Engineer: The target is a DUF493 domain-containing protein from Helicobacter: MQHIEGKPDITYPCQWEYRIVGEKQHRIEEIVGDIMQKPYYLEVKNHSSGGRFVSMHLSTMVDSEEERNEIFSKLANHKEIKMVI

The starting nanobody, numbered sequentially along its chain, is: QVQLQESGGGLVQPGGSLRLSCAASGSDEKHYHMGWYRQTPGNQRELVATISSFGRTNYADSLKGRFTISRENAENTVYLQMNSLKPEDTAIYYCKYEFMLRGGPPQAYWGQGTQVTVSS

Backbone model:
């Protein structure tokens, strides 16, 4: 069954946000800069207790589900990125 | 409002070199891209090269190896070194500054353009 009640359809283009967790802020910034070929906004949100990890939010306009997923995959598969949500 | 000051265009013989510069003022964005685009009559502006505020570069495939984009340590100034110039490089070259604010749409600013003419 492919029909799920209550699941919203996403209208593109839309603004999309990713939460990115890694150990070094400047490395996350460089990795995002290397992946993104269009304007984006990137900011620090949190540091973990103990300071080992930093959480950053990446916002950009995505033109399709395919682009949204491609950006996710490039971020999530990078060896220095611990998690992408 | 961001303002862009381009310079360095002119007339040059085939095989020659030019260095374009673009100084941006009126912005202190941390995450931005600057770049160069060029346009011939009747055509859309085409990418030449971009550089991010962190130094990552991107080039049009056909121009790789002949053109080099760089930026000044003081940031907000970028250069395009154009070597081995050919008649087909004749165009108006535009500087672009782009960024995105929290929650906002992408923002882009363009210079007025500088003419590069390659002719013997």
């Amino acid at each position: 069954m492919q029909h799920i009640e209550g699941k919203p359809d996403i209208t593109y283009p839309c603004q999309w946000e990713y939460r990115i967790v890694g150990e070094k802020q400047h490395r996350i910034e460089e990795i995002v800069g290397d992946i993104m070929q269009k304007p984006y906004y990137l900011e620090v949100k949190n540091h973990s207790s103990g300071g080992r990890f930093v959480s950053m939010h990446l916002s950009t306009m995505v033109d399709s589900e395919e682009e949204r997923n491609e950006i996710f995959s490039k971020l999530a598969n990078h060896k220095e990125i611990k998690m992408v949500i | 409002q961001v303002q862009l000051q381009e310079s360095g265009g002119g007339l040059v013989q085939p095989g020659g070199s030019l260095r374009l510069s673009c100084a941006a003022s009126g912005s202190d964005e941390k995450h931005y891209h600057m770049g160069w685009y060029r346009q011939t009559p009747g055509n859309q502006r085409e990418l030449v090269a971009t550089i991010s505020s962190f130094g990552r570069t991107n080039y049009a495939d056909s121009l790789k190896g002949r053109f080099t984009i760089s930026r000044e340590n003081a940031e907000n100034t970028v250069y395009l070194q154009m070597n081995s110039l050919k008649p087909e490089d004749t165009a108006i070259y535009y500087c672009k500054y782009e960024f995105m604010l929290r929650g906002g749409p992408p923002q882009a600013y363009w210079g007025q353009g500088t003419q590069v003419t390659v002719s013997s």

How does it sit?

Analyst: All structures and changes in binding here are predictions, not measurements. In the binder's CDR1, Lys30 forms a salt bridge with target Glu29, His31 lies against Tyr40 and Leu42, and His33 against Tyr40. In CDR2, Phe54 and Arg56 meet Glu29 and Glu30 on a target helix. CDR3 covers the target's Pro39 and nearby strands through binder Glu98, Met100, Arg102 and Pro106. Each trial modifies the best design so far, the incumbent.

Engineer: The first trial is F54H, where the binder's phenylalanine rests against target Glu29. What happens?

Analyst: It is predicted to strengthen binding and becomes the incumbent. His54 sits against target Gly33, while binder His33 gains contact with Gln37 and Lys38. A smaller, polar ring probably suits this acidic helix better than a purely hydrophobic one.

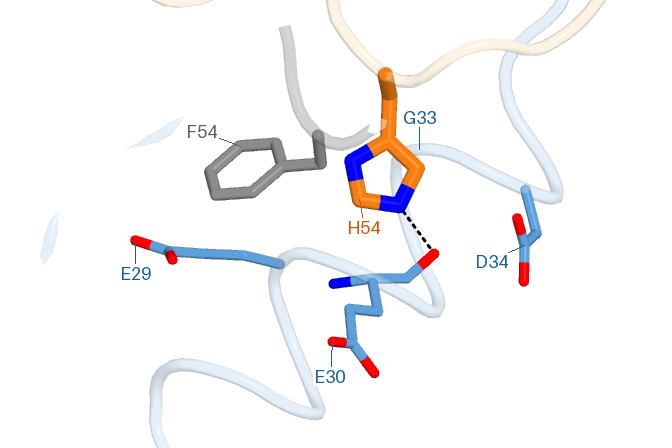
F54H near target Glu29, Glu30, Gly33 and Asp34, with the old side chain gray, the new one orange and target residues blue. Throughout, dashed lines are the polar contacts of just the one model drawn; a bond that most other predictions lack is treated as absent in the text.

Engineer: What about E98R? That CDR3 glutamate lies against target Pro39.

Analyst: It ranks far worse, with no reliable placement of the binder. The replacement reverses the charge and lengthens the side chain, so crowding or repulsion from nearby target Lys38 could be responsible. Glu98 stays.

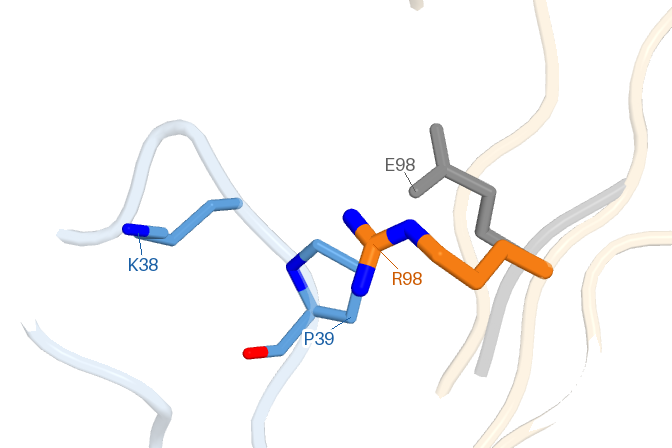
E98R laid onto the incumbent's pose, with target Lys38 and Pro39.

Engineer: Its neighbor in the binder, Phe99, only grazes target Pro39. How does F99S fare?

Analyst: It is predicted to weaken binding greatly, and the docking becomes uncertain. So faint a contact cannot explain that. The ring may instead support the shape of CDR3, and it is retained.

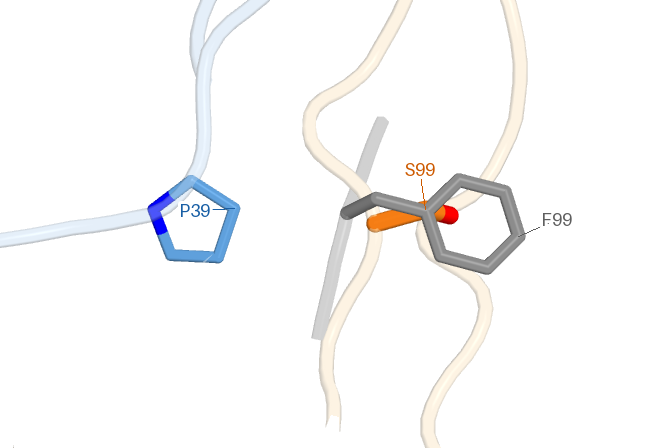
F99S laid onto the incumbent's pose, with target Pro39.

Engineer: Take L101F+G103T. In CDR3, Leu101 brushes target Tyr41 and Gly103 brushes Gln15.

Analyst: The pair ranks about the same, so the incumbent stands. Both new residues touch the target only lightly. The backbones of binder Arg102 and Gly104 gain hydrogen bonds to target Gln15, while binder His33 loses Gln37. The extra bulk probably stays at the rim of the interface.

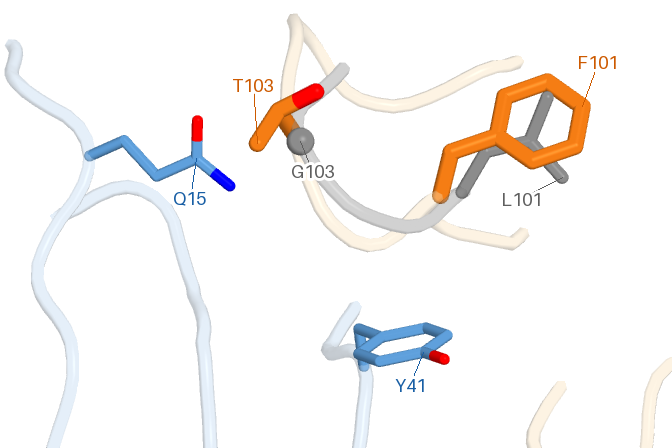
L101F+G103T beside target Gln15 and Tyr41.

Engineer: In the incumbent, binder Pro106 rests on target Met61. What does P106Y do?

Analyst: It ranks worse and is dropped. No dependable pose emerges, so the reason is a guess, but a large ring may not fit where the compact proline sits.

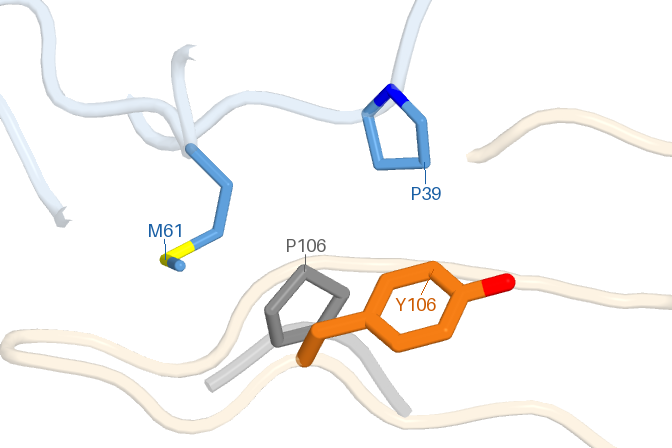
P106Y with target Pro39 and Met61.

Engineer: And M100L? The binder's methionine reaches target Gln15, Pro39, Tyr40, Ser59, Thr60 and Met61.

Analyst: Predicted binding weakens, and the binder's position is left unclear. Leucine is also hydrophobic, but it is shorter and branched. Methionine's flexible chain probably fits among these residues in a way leucine cannot, so Met100 remains.

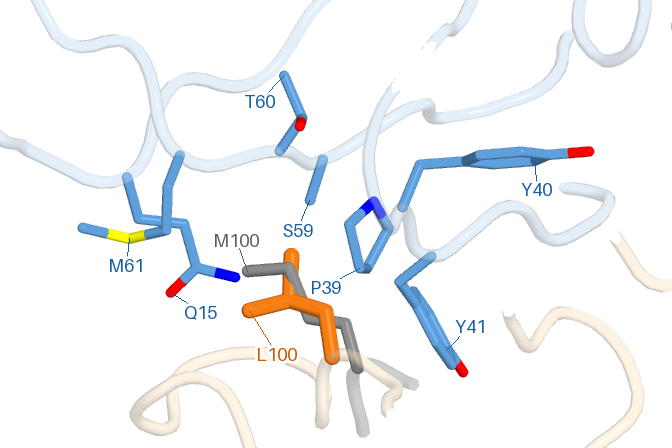
M100L among target Gln15, Pro39, Tyr40, Tyr41, Ser59, Thr60 and Met61.

Engineer: Back at binder Phe99, with its light touch on target Pro39, what comes of F99Q?

Analyst: This ranks far worse, again without a trustworthy pose, and is discarded. Glutamine is larger than serine yet does not rescue the position, which suggests that the aromatic ring matters more than length.

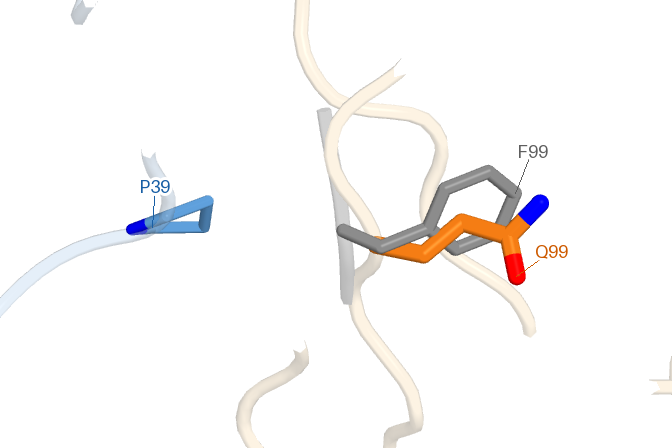
F99Q laid onto the incumbent's pose, with target Pro39.

Engineer: How about L101V, at the binder leucine that skims target Tyr41?

Analyst: Predicted binding is essentially unchanged, and Leu101 stays. Valine skims Tyr41 too, and the backbone of binder Gly104 gains a hydrogen bond to target Gln15 without evident benefit. Side-chain size seems to matter little here.

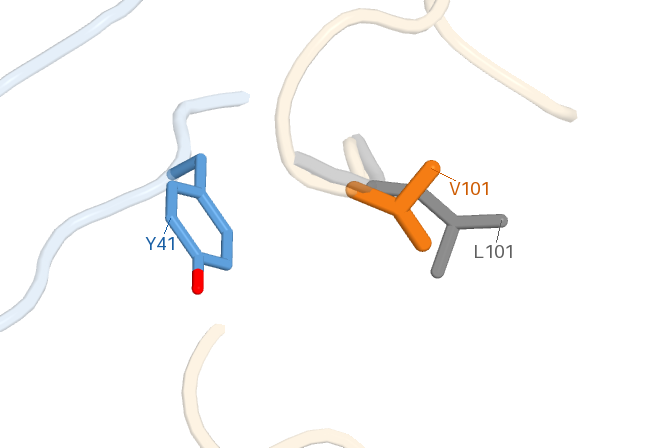
L101V beside target Tyr41.

Engineer: In CDR1, His31 lies against target Tyr40 and Leu42. What does H31Y bring?

Analyst: It ranks better and is carried forward. Tyr31 keeps both contacts and adds a hydrogen bond to target Glu29, while binder Met100 picks up Tyr41. Tyrosine likely suits the spot because its ring covers hydrophobic surface while its hydroxyl can reach the acidic helix.

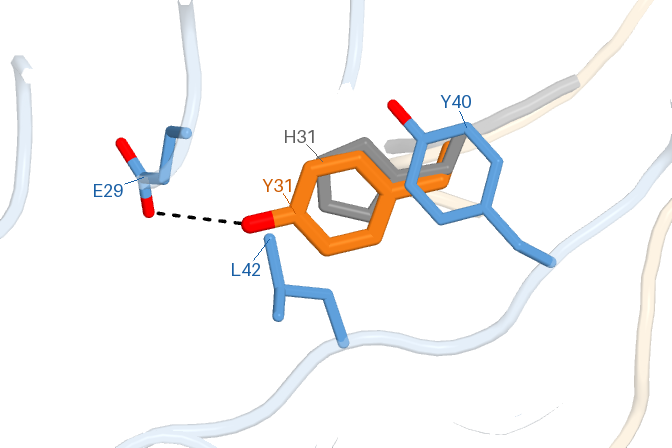
H31Y with target Glu29, Tyr40 and Leu42.

Engineer: Consider H33F+R56K. By now binder His33 touches target Lys38 and Tyr40, while binder Arg56 lies against Asp34 and hydrogen-bonds to its backbone.

Analyst: Together they are predicted to strengthen binding, and both enter the incumbent. Phe33 spreads across the target loop from Gln37 through Lys38 and Pro39 to Tyr40. Lys56 preserves the Asp34 contacts and adds Gln37. Fuller hydrophobic coverage of the loop is a plausible reason, but neither replacement appears alone, so the credit cannot be divided.

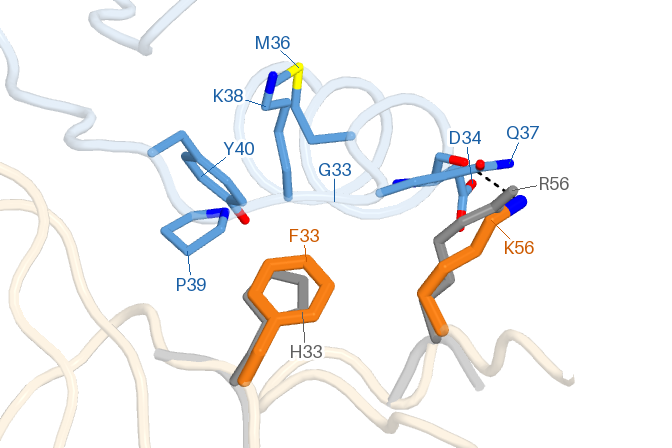
H33F+R56K with target Gly33, Asp34 and the stretch from Met36 to Tyr40.

Engineer: What of Y31M+L101S? Binder Tyr31 hydrogen-bonds to target Glu29 and contacts Tyr40 and Leu42, and Leu101 just reaches Tyr41.

Analyst: The combination ranks worse, so neither is kept. Met31 still meets Tyr40 and Leu42 but loses the hydrogen bond, and Ser101 remains marginal. Binder Lys30 also loses its salt bridge to Glu29, His54 loses contact with Asp34, and Met100 trades Tyr41 for Ser59. A looser hold on the helix may explain the drop, though the serine could contribute.

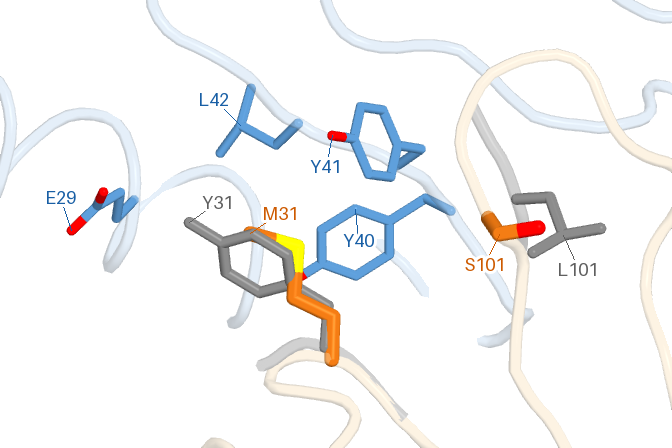
Y31M+L101S with target Glu29, Tyr40, Tyr41 and Leu42.

Engineer: Now R102L+Q107I. Binder Arg102 lies against target Tyr41 and forms a salt bridge with Glu43, close to the positive Lys45. Binder Gln107 has no consistent target contact.

Analyst: The ranking hardly moves, and the incumbent holds. Leu102 keeps Tyr41 but gives up the salt bridge, Ile107 makes no lasting contact either, and binder Met100 exchanges Tyr41 for Ser59. Relief from repulsion by Lys45 may offset the lost attraction to Glu43.

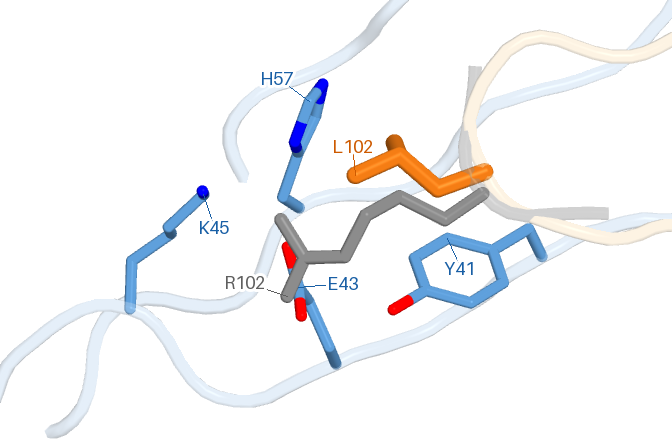
R102L near target Tyr41, Glu43, Lys45 and His57.

Engineer: Binder Phe33 covers target Gln37 through Tyr40. How does F33P turn out?

Analyst: A large weakening of binding is predicted, with no credible docked arrangement. Proline removes the aromatic surface and restricts the backbone, and either could unseat CDR1. Phe33 stays.

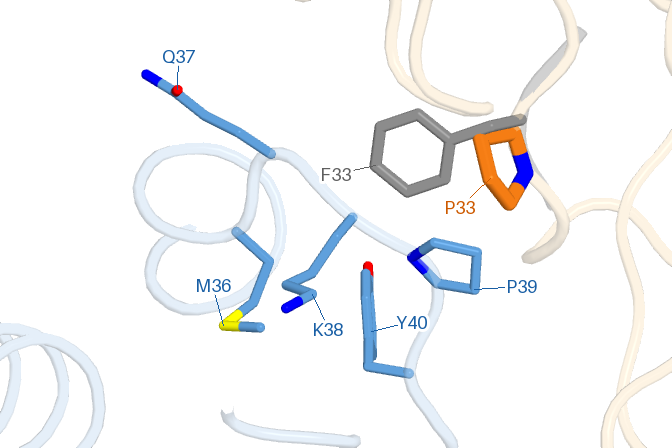
F33P laid onto the incumbent's pose, with target Met36 through Tyr40.

Engineer: And R102L+P105G? Binder Arg102 has its contacts with target Tyr41 and Glu43, while Pro105 makes no stable contact.

Analyst: This pair ranks level with the incumbent and is not adopted. Leu102 rests on Tyr41 and hydrogen-bonds through its backbone to target Gln15, which Gly105 grazes. Again the Glu43 salt bridge appears dispensable.

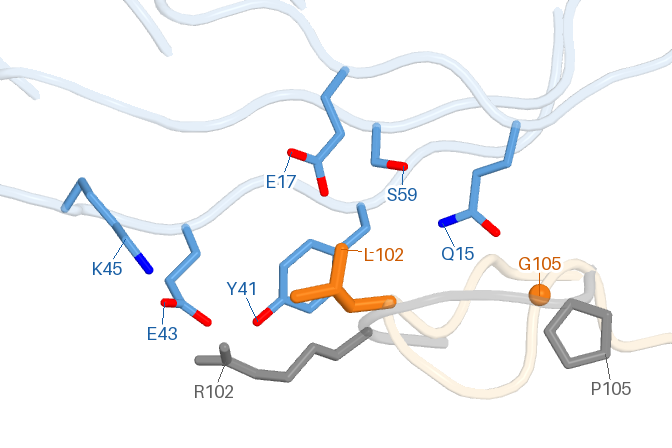
R102L+P105G with target Gln15, Glu17, Tyr41, Glu43, Lys45 and Ser59.

Engineer: What happens with P106T, where the binder's proline meets target Met61?

Analyst: There is no appreciable change in predicted binding, so proline stays. Thr106 contacts target Pro39 instead, and binder Met100 gains Ser59. Since threonine is tolerated and tyrosine is not, compact size probably matters more than proline's rigidity.

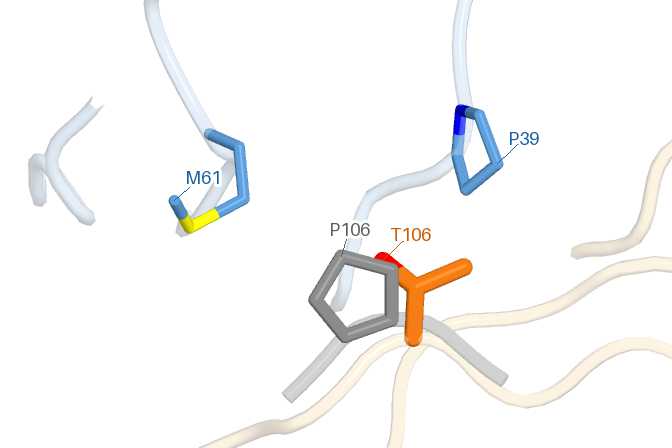
P106T with target Pro39 and Met61.

Engineer: What about P105G alone? That binder proline has no persistent partner on the target.

Analyst: It ranks about the same, leaving the incumbent in place. Gly105 makes only a glancing contact with target Gln15. This part of CDR3 apparently tolerates a more flexible residue.

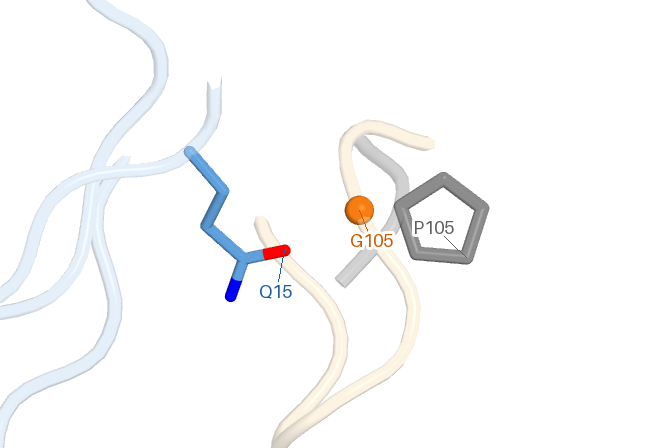
P105G beside target Gln15.

Engineer: How does F99Y+G103H compare? Binder Phe99 lightly touches target Pro39, and Gly103 lightly touches Gln15.

Analyst: Predicted binding stays much as it is, and neither is kept. Both contacts remain faint, while the backbones of binder Arg102 and Gly104 gain hydrogen bonds to Gln15. Tolerance of tyrosine, unlike serine or glutamine, supports the idea that position 99 needs an aromatic ring.

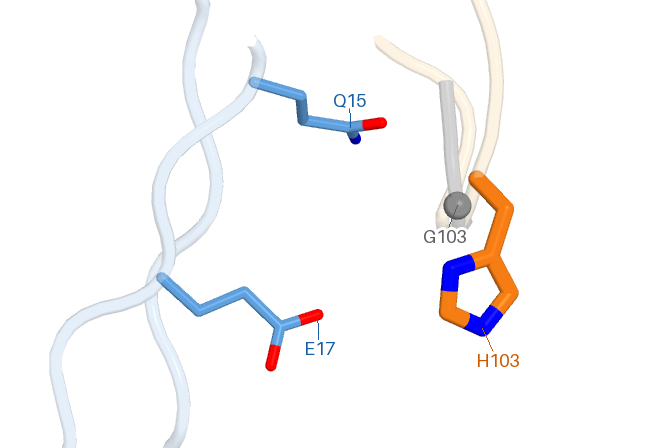
G103H near target Gln15 and Glu17.

Engineer: Which design comes out best overall?

Analyst: The one carrying F54H+H31Y+H33F+R56K, which ranks far better than the start and has a confidently predicted interface. In it, binder His54 nestles against target Glu30, Gly33 and Asp34, hydrogen-bonding to Asp34 and the Glu30 backbone. Its sequence is: QVQLQESGGGLVQPGGSLRLSCAASGSDEKYYFMGWYRQTPGNQRELVATISSHGKTNYADSLKGRFTISRENAENTVYLQMNSLKPEDTAIYYCKYEFMLRGGPPQAYWGQGTQVTVSS

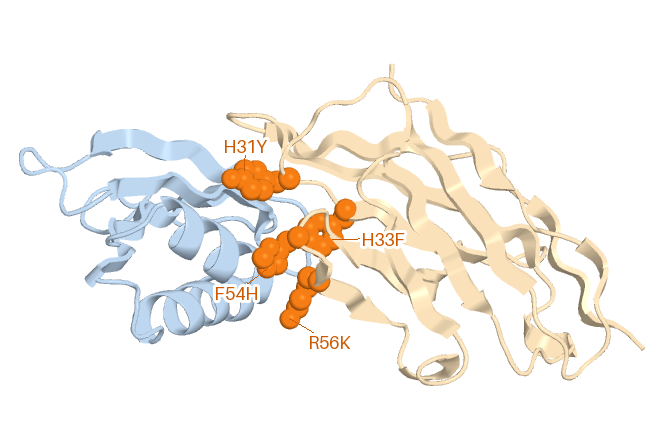
The whole final complex, with the target pale blue, the binder pale orange and side chains that differ from the start as orange spheres.

Engineer: So what does this target want from a binder?

Analyst: Along its acidic helix, the predictions favor polar and positive partners: binder Lys30 and Tyr31 at target Glu29, a small polar ring at 54, and a basic residue at 56 beside Asp34. Over the target's Gln37 to Leu42 stretch they favor aromatic rings, with Tyr31 supported on its own and Phe33 together with Lys56. In the binder's CDR3 they favor keeping Glu98, an aromatic residue at 99, the flexible Met100 and something compact at 106.

Binder positions 101, 102, 103, 105 and 107 tolerate some variation without gain, and extra backbone hydrogen bonds to target Gln15 bring no clear benefit. The predictions argue against proline at 33, arginine at 98, serine or glutamine at 99, leucine at 100, tyrosine at 106, and methionine at 31 combined with serine at 101.